# Mutating a nanobody against a bacterial EthD family reductase

The target was a bacterial EthD family reductase with the sequence: MIKVSVLYPKGENITFDTDYYCNKHIPLAKARFGSTCKKVEVEAGIGEEAPYIAVGNLYFESVEAFQFAFAQHEAELMGDVVNYTNATPVVQMSKVLIS

The starting binder was a nanobody (VHH) with the sequence: QVQLVESGGGLVQPGGSLRLSCAASGILSDGSSMGWYRQAPGKQRELVARSTITGSLEYADSVKGRFTISRDNDKSTVYLQMNSLKPEDTAVYYCNILDYDEERGVWTFSWGQGTQVTVSS

Folding the sequences together gives this model.
């Protein structure tokens, strides 16, 4: 099991539309990944000094499963980012060691 | 952080041609994805053309046969040749780059500032 964390940094004049992300973008991603995406979490940063406004976590069986599925939908998913934020996301893939 | 600079936009008559360029400020991998999106006033940003992570070329149906995406990896530059332009092609055109460095486990994801294309008589 791997986790793909999409981290949206805070910054001067950075905005994030949580309603669009939760109600439009994440449902779009789930529809495109289908059963390949095993779990999704969406998190809002707590406090003014939190380094990230928001975090989206998506879970996959393997890096290969994620990369294959993402490659088929990357144009649509990346193109939708501007509809909810002007932040540049940071993307990290991680092995889930404890859950 | 990779910075992107679009150029080549402008005002053109219907049936005309323009060539957009997008230069990246860093070295990109051969497996990078580079593409063009556009946004008309009051509309959501939409795909125009993309050279994907797998190297395939994708085009919106509305531009197939008229637009051609190409890239020069040596110059970290992507181009959009736009022929037979129509008023409905009027929009701000944005470059986007997605690059994955598998040795470092780092994604580079960036948008350009946009270049205006106006098709009007």
């Amino acid at each position: 099991m791997i986790k793909v964390s999409v981290l949206y940094p805070k910054g001067e004049n950075i905005t994030f539309d949580t309603d669009y992300y939760c109600n439009k973008h994440i449902p779009l991603a789930k529809a495109r990944f289908g059963s390949t995406c095993k779990k999704v979490e969406v998190e809002a940063g707590i406090g003014e000094e939190a380094p990230y406004i928001a975090v989206g976590n998506l879970y996959f069986e393997s890096v290969e499963a994620f990369q294959f599925a993402f490659a088929q939908h990357e144009a649509e998913l990346m193109g939708d980012v501007v509809n909810y934020t002007n932040a540049t996301p940071v993307v990290q893939m991680s092995k889930v060691l404890i859950s | 952080q990779v910075q992107l600079v679009e150029s080549g936009g402008g005002l053109v008559q219907p049936g005309g041609s323009l060539r957009l360029s997008c230069a990246a400020s860093g070295i990109l991998s051969d497996g990078s994805s580079m593409g063009w999106y556009r946004q008309a006033p009051g509309k959501q940003r939409e795909l125009v053309a993309r050279s994907t992570i797998t190297g395939s070329l994708e085009y919106a149906d509305s531009v197939k046969g008229r637009f051609t995406i190409s890239r020069d990896n040596d110059k970290s530059t992507v181009y959009l040749q736009m022929n037979s332009l129509k008023p409905e092609d009027t929009a701000v055109y944005y470059c986007n780059i997605l690059d994955y460095d598998e040795e470092r486990g780092v994604w580079t994801f960036s948008w350009g500032q946009g270049t205006q294309v106006t098709v009007s008589s």

Residues are numbered sequentially along each chain, not by an antibody scheme.

The site combined a helical stretch of the target, including Phe70, Glu74, Ala75, Met78 and Val82, with Pro89 in a loop and Val91 in a strand. Amid these nonpolar residues, target Glu74 offered a carboxylate, which the nanobody met with its CDR1 and CDR2 loops. CDR3 covered target Phe70, Met78, Pro89 and Val91, while framework residues rested along the helical surface.

Every structure and outcome described here was computed, and none was measured. Each mutant was made from the best design so far, called the baseline, and compared with it.

## Mutant 1: Ser33Lys/Ile53Leu/Phe109Leu

The first mutant altered all three CDRs. Ser33 and the backbone of Ile53 had hydrogen-bonded to target Glu74, while Phe109 lay against target Met78, Val81 and Pro89.

It ranked lower than the starting design and was discarded. The model could not place it reliably on the target. Losing the serine hydroxyl or shrinking residue 109 may have been responsible, but the effects could not be separated.

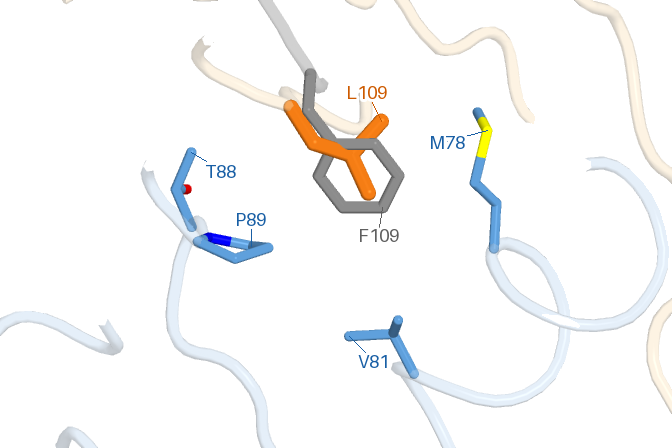
Phe109Leu beside target Met78, Val81 and Pro89, with the old side chain in gray, the new one in orange and target residues in blue. Only one of the repeated predictions is pictured each time, with dashes for its possible hydrogen bonds; the text follows the consensus of the predictions, so the two can differ.

## Mutant 2: Thr54Tyr/Trp107Phe

Thr54 in CDR2 had only grazed target Ala71, whereas Trp107 in CDR3 rested on target Val91.

The pair was predicted to bind worse and was dropped. No dependable pose emerged. Tyrosine may have been too bulky at 54, or phenylalanine, with no polar group, a poor substitute at 107.

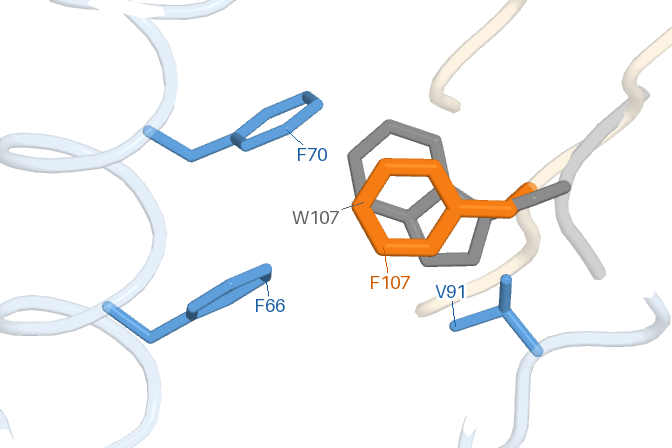
Trp107Phe with target Phe66, Phe70 and Val91.

## Mutant 3: Thr52Glu/Leu98Trp

These mutations replaced Thr52 in CDR2, which touched target Glu74, and Leu98 in CDR3, which touched target Phe70.

By the score, the mutant was inferior, so the baseline stood. Its position on the target was uncertain, but repulsion between the new glutamate and target Glu74 was a plausible cause, as was crowding by tryptophan.

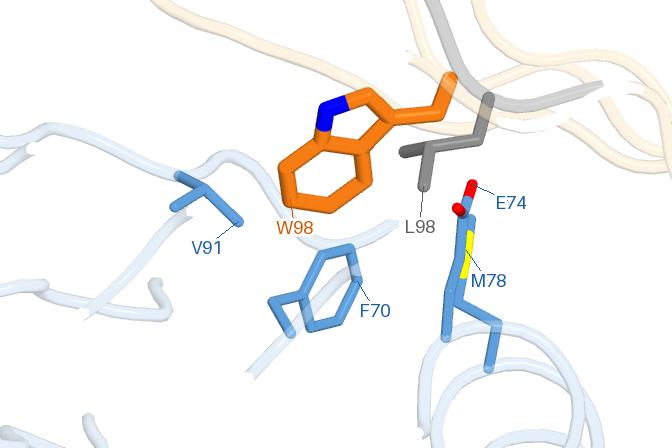
Leu98Trp among target Phe70, Glu74, Met78 and Val91.

## Mutant 4: Ile53His/Leu98Lys

Ile53 and Leu98, which both contacted target Phe70, were exchanged for polar residues.

The model judged this mutant less likely to bind, and it was set aside. There was no trustworthy complex to inspect, although burying a lysine charge on a largely nonpolar patch would be expected to be costly.

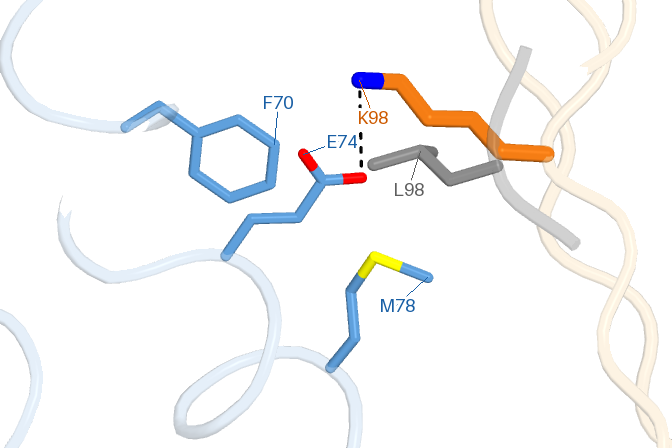
Leu98Lys beside target Phe70, Glu74 and Met78.

## Mutant 5: Met34Ala/Thr54Asp/Leu98Ile

Met34 in CDR1 had no persistent contact with the target, Thr54 brushed target Ala71, and Leu98 met target Phe70.

The modelled interaction got weaker, and the baseline was retained. With no well-defined pose, the cause remained open. Residue 34 usually points into a nanobody's core, where alanine could leave a cavity, and Asp54 added negative charge to a loop facing target Glu74.

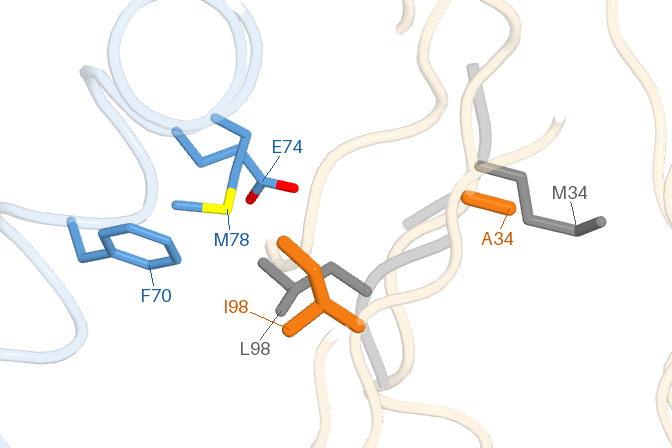
Leu98Ile and Met34Ala, shown with target Phe70, Glu74 and Met78.

## Mutant 6: Arg50Ser/Glu58Lys

In CDR2, Arg50 had formed a salt bridge with target Glu74 and leaned on target Ala75, which the binder's Glu58 just reached.

This mutant ranked lower and was not kept. Its binding geometry was unresolved, but serine cannot form a salt bridge, making the loss of arginine the likelier explanation.

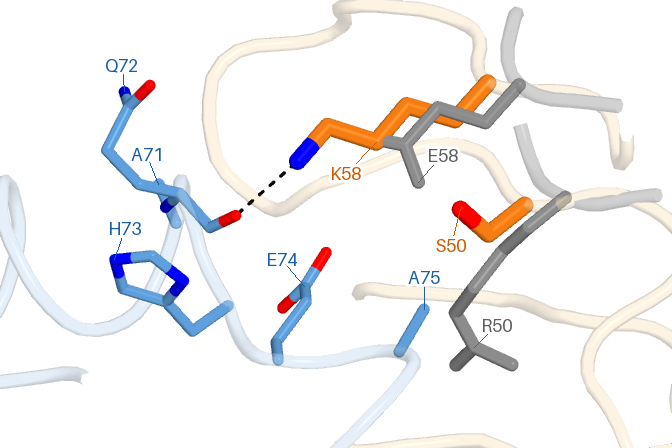
Glu58Lys and Arg50Ser alongside target residues Ala71 to Ala75.

## Mutant 7: Leu28Ile/Trp107Tyr

Leu28 in CDR1 had made no lasting contact with the target, while the indole of Trp107 lay on target Val91.

The mutant was predicted to bind better and became the baseline. Tyr107 touched target Val91 and Met93, and its backbone hydrogen-bonded to that of Val91. The binder's Thr54 also settled against target Ala71. Since Ile28 stayed out of the interface, tyrosine was the likelier contributor, perhaps by letting CDR3 align with the target strand.

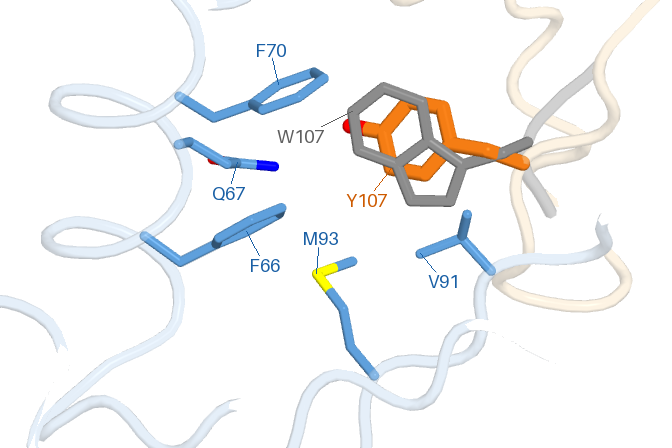
Trp107Tyr with target Phe70, Val91 and Met93.

## Mutant 8: Thr52Met/Val106Leu

Larger nonpolar side chains replaced Thr52, next to target Glu74, and Val106, which lay in CDR3 across target Val90 and Gln92.

The rank was essentially unchanged, so neither mutation was adopted. Leu106 kept the same partners. Met52 additionally reached target Ala75, but the binder's Ile53 lost contact with target Phe70, and the gain and loss may have cancelled.

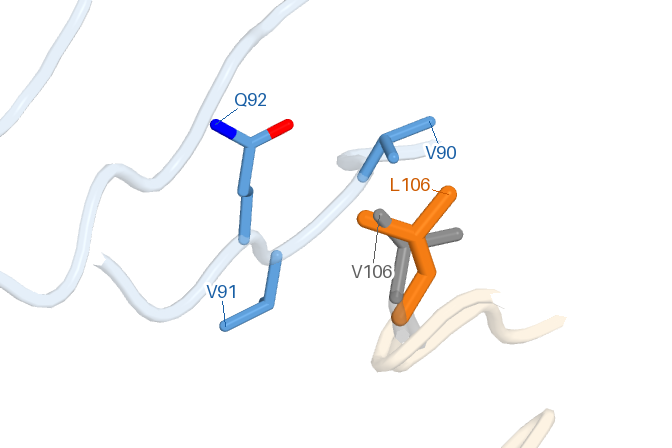
Val106Leu beside target Val90, Val91 and Gln92.

## Mutant 9: Ser56Arg/Leu98Ile

Ser56 in CDR2 had lacked a regular partner, and Leu98 in this baseline touched target Phe70 and Met78.

The combination was superior by the score and was carried forward. Arg56 hydrogen-bonded to the backbone of target Ala71, and Ile98 added target Glu74 to the leucine's contacts. Neighbouring packing rearranged, with the binder's Phe109 gaining target Phe70 and Val91 but losing Val81. Either arginine's reach or this repacking could have helped. Ile98, also present in mutant 5, was evidently acceptable in this setting.

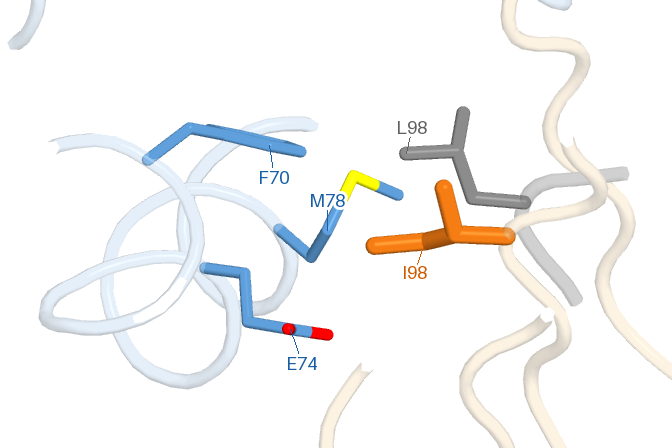
Leu98Ile with target Phe70, Glu74 and Met78.

## Mutant 10: Ile98Phe/Phe109Met

These mutations moved an aromatic ring within CDR3. Ile98 had contacted target Phe70, Glu74 and Met78, and Phe109 had covered target Phe70, Met78, Pro89 and Val91.

The modelled interaction grew stronger, giving a new baseline. Phe98 spanned target Phe70, Met78 and Val91. Met109 fitted against target Met78, Val81 and Pro89, making a main-chain hydrogen bond with the proline's backbone. A rigid ring beside a flexible chain probably filled this hydrophobic patch more comfortably.

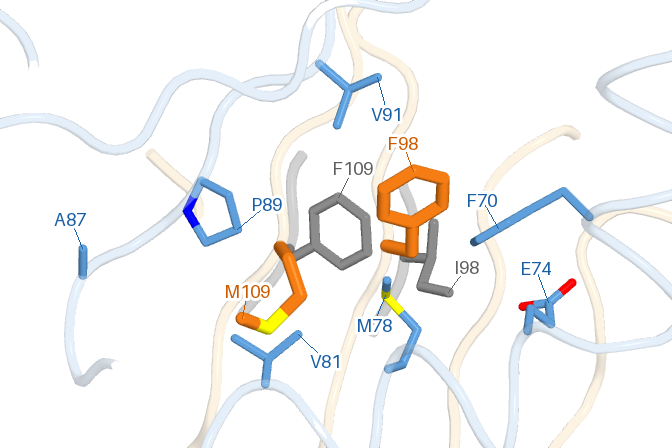
Phe109Met and Ile98Phe among target Phe70, Met78, Val81, Pro89 and Val91.

## Mutant 11: Thr52Asn/Phe98Ser

Thr52 had adjoined target Glu74, and Phe98 had sat among target Phe70, Met78 and Val91.

The mutant ranked far lower and was rejected. The model found no convincing way to dock it. Replacing a large ring with a small polar group probably left the hydrophobic patch unfilled, though Asn52 may have contributed.

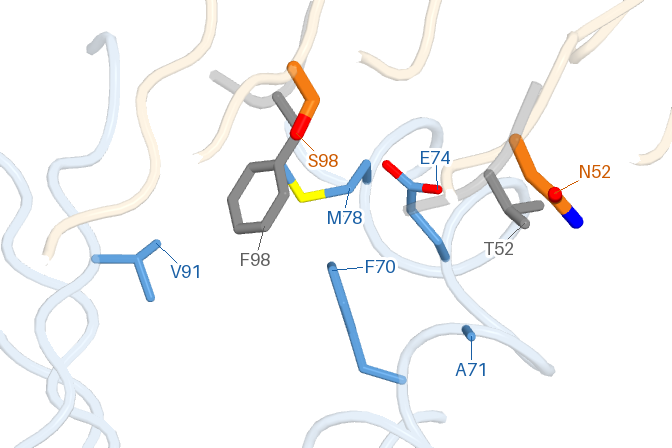
Phe98Ser and Thr52Asn with target Phe70, Glu74, Met78 and Val91.

## Mutant 12: Glu58Asp/Thr108Val

Both positions were peripheral. Glu58 skimmed target Ala75, and Thr108 in CDR3 lightly touched target Pro89 and Val90.

Predicted binding stayed about the same, as did the baseline. Asp58 and Val108 made only glancing contacts, which may explain the indifference. A new contact between the binder's Arg56 and target Gln72 brought no evident benefit.

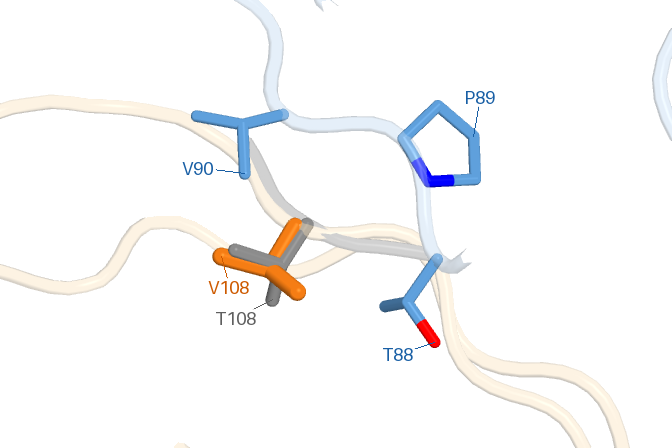
Thr108Val beside target Thr88, Pro89 and Val90.

## Mutant 13: Asp99Asn/Thr108Ile

In CDR3, Asp99 had no stable contact with the target, and Thr108 lay at the fringe of target Pro89 and Val90.

By the model, this mutant was more likely to bind, and both mutations were kept. The contacts did not explain why: Asn99 still had no target partner, and Ile108 merely brushed target Thr88, Pro89 and Val90.

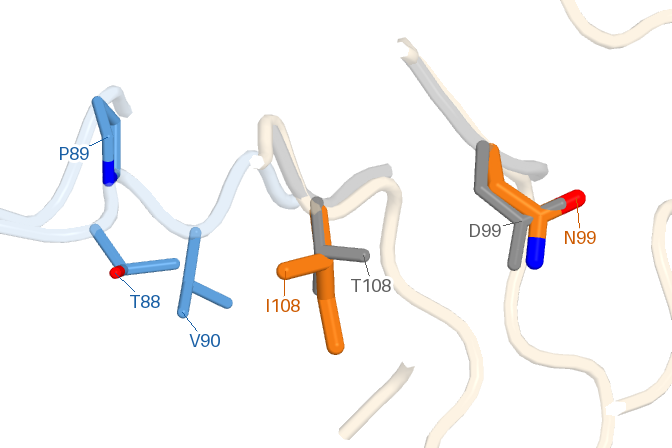
Thr108Ile and Asp99Asn, shown with target Thr88, Pro89 and Val90.

## Mutant 14: Arg50Lys/Ile53Thr

Arg50 had supplied the salt bridge to target Glu74. Ile53 bonded to the same glutamate through its backbone and packed against target Gln67, Phe70 and Ala71.

The mutant proved inferior by the score and was dropped. Lys50 kept its packing but, despite its charge, made no salt bridge. Thr53 added a hydrogen bond to target Glu74 while losing isoleucine's packing, and the binder's Tyr107 left target Met93. The added bond apparently could not repay these losses.

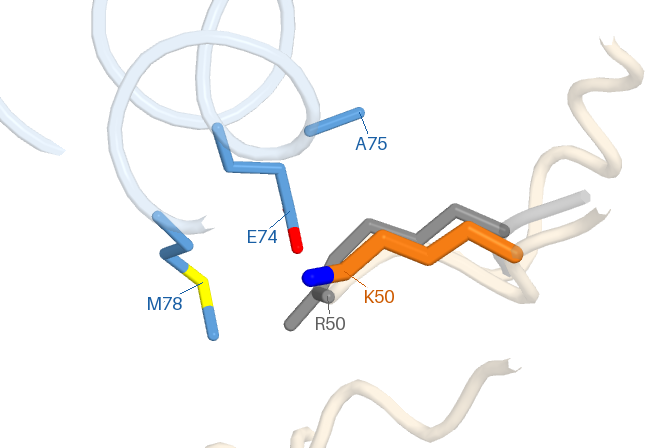
Arg50Lys beside target Glu74, Ala75 and Met78.

## Mutant 15: Thr54Leu/Met109Phe

Thr54 had rested on target Ala71. Met109, here returned to phenylalanine, had contacted target Met78, Val81 and Pro89.

Predicted binding was far worse, and the baseline stood. The contacts gave no clear reason, since Leu54 touched target Phe68 and Ala71, and Phe109 retained methionine's partners and backbone bond. Possibly a ring at 109, tolerated earlier, fitted poorly once residue 98 was also aromatic.

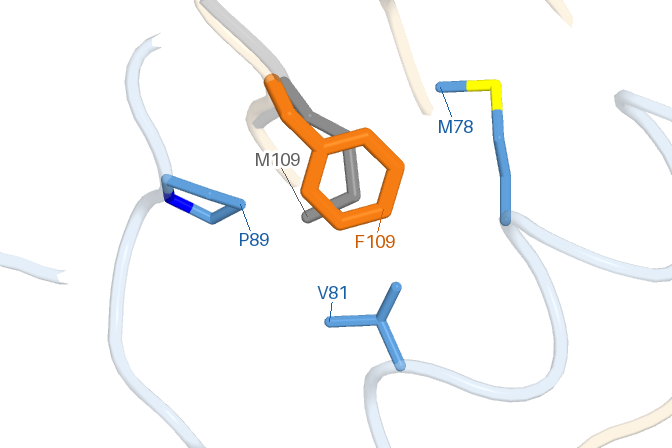
Met109Phe with target Met78, Val81 and Pro89.

## Mutant 16: Ile53Pro/Arg56Lys/Ile108Arg

The backbone of Ile53 had hydrogen-bonded to target Glu74, Arg56 had bonded to the backbone of target Ala71, and Ile108 had grazed target Thr88 to Val90.

The modelled interaction became much weaker, and the mutant was discarded. The nanobody shifted, rearranging its framework contacts. Pro53 and Arg108 held no steady contacts, and Lys56 scarcely reached target Ala71 and Gln72. Proline has no backbone NH to donate to the glutamate, which plausibly helped dislodge CDR2.

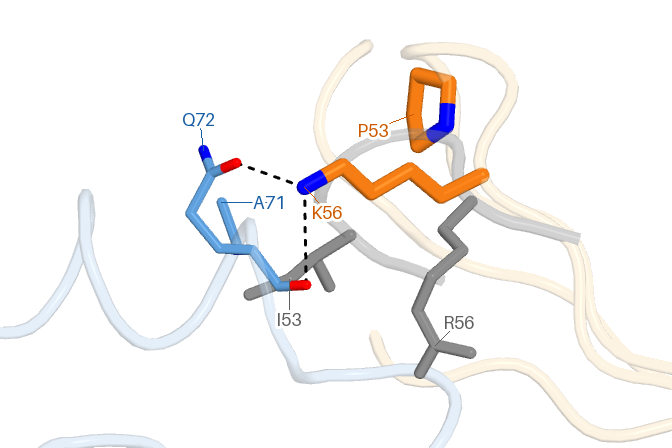
Ile53Pro and Arg56Lys near target Ala71 and Gln72, with the old binder superimposed on the new pose.

## Mutant 17: Thr52Lys/Ile53Tyr/Glu58Leu

All three mutations fell in CDR2, where Thr52 and Ile53 had engaged target Glu74 and Glu58 had just met target Ala75.

This mutant was far less likely to bind, by the model, and was not retained. Lys52 and Tyr53 hydrogen-bonded to the backbones of target Ala71 and Gln67, respectively, but neither contacted the glutamate. The new bonds seemingly could not replace that anchor and the packing of isoleucine.

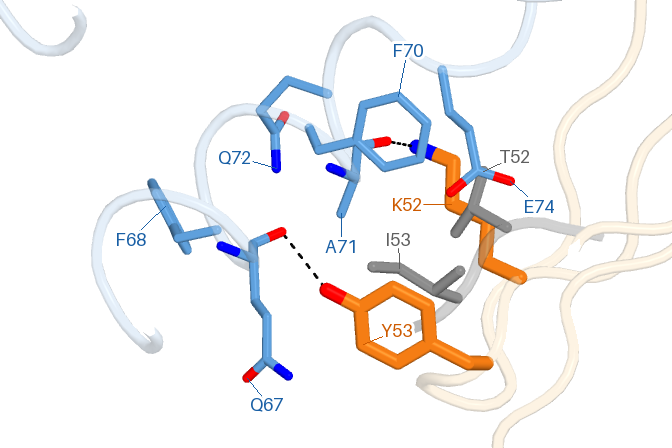
Ile53Tyr and Thr52Lys among target Gln67, Phe70, Ala71 and Glu74.

## Mutant 18: Met34Val/Thr54Leu/Glu102Arg

Thr54 had touched target Ala71, whereas Met34 in CDR1 and Glu102 in CDR3 had no consistent target contacts.

The mutant ranked higher and became the baseline. Leu54 extended across target Gln67, Phe68 and Ala71, while Val34 and Arg102 remained outside the interface. Broader packing may have helped, though indirect effects of the other mutations could not be excluded. The result also pointed to Met109Phe as the likelier liability in mutant 15.

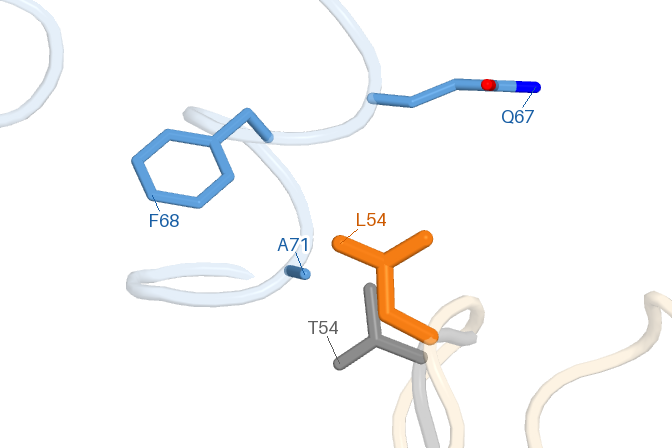
Thr54Leu beside target Gln67, Phe68 and Ala71.

## Mutant 19: Thr52Arg/Ile53Thr

Thr52 had lain against target Ala71 and Glu74. Ile53 had contacted target Phe70 and Ala71 and made its backbone bond to the glutamate.

By the score, the mutant was far inferior and was rejected. Arg52 formed a salt bridge with target Glu74, but Thr53 lost all sustained contact. The new charge pair apparently could not make up for disengaging residue 53.

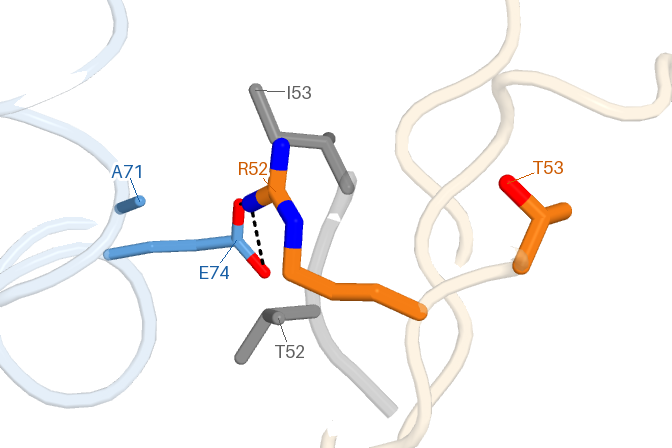
Thr52Arg and Ile53Thr near target Ala71 and Glu74, with the old binder overlaid on the new pose.

## The final design

Mutant 18 was the best design overall, ranking far higher than the start and having a confidently predicted interface. Relative to the start, it carried Leu28Ile/Met34Val/Thr54Leu/Ser56Arg/Leu98Phe/Asp99Asn/Glu102Arg/Trp107Tyr/Thr108Ile/Phe109Met.

Its sequence was: QVQLVESGGGLVQPGGSLRLSCAASGIISDGSSVGWYRQAPGKQRELVARSTILGRLEYADSVKGRFTISRDNDKSTVYLQMNSLKPEDTAVYYCNIFNYDRERGVYIMSWGQGTQVTVSS

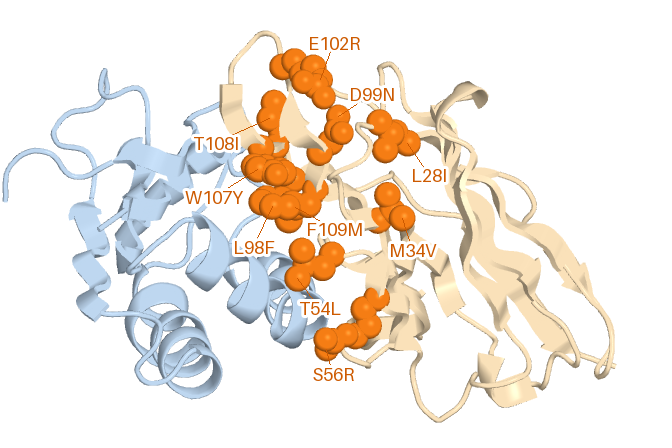
The final complex, with the target in pale blue, the binder in pale orange and side chains that differ from the start as orange spheres.

## What this target wants from a binder

Because mutations were always made in groups, preferences at single positions remain inferences. The predictions favoured a polar anchor around target Glu74, built from the binder's Ser33 hydroxyl, Arg50 salt bridge and Ile53 backbone. Beside it they favoured aliphatic side chains, Ile53 and Leu54, against the target helix. Binder position 52 accepted threonine or methionine, whereas every mutant with a charged residue or asparagine there ranked lower.

In CDR3, the predictions favoured aromatic Phe98 and flexible Met109 over the hydrophobic patch formed by target Phe70, Met78, Val81, Pro89 and Val91. The binder's Tyr107 and Met109 also made backbone hydrogen bonds to target Val91 and Pro89, respectively. Framework residues Tyr37, Arg45 and Leu47 completed the interface but were never varied.

The changes to avoid, by these predictions, were replacing the binder's Arg50 or Ile53, putting a small polar or charged side chain at 98, and pairing phenylalanines at 98 and 109. New hydrogen bonds or salt bridges did not rescue mutants that gave up the packing of Ile53.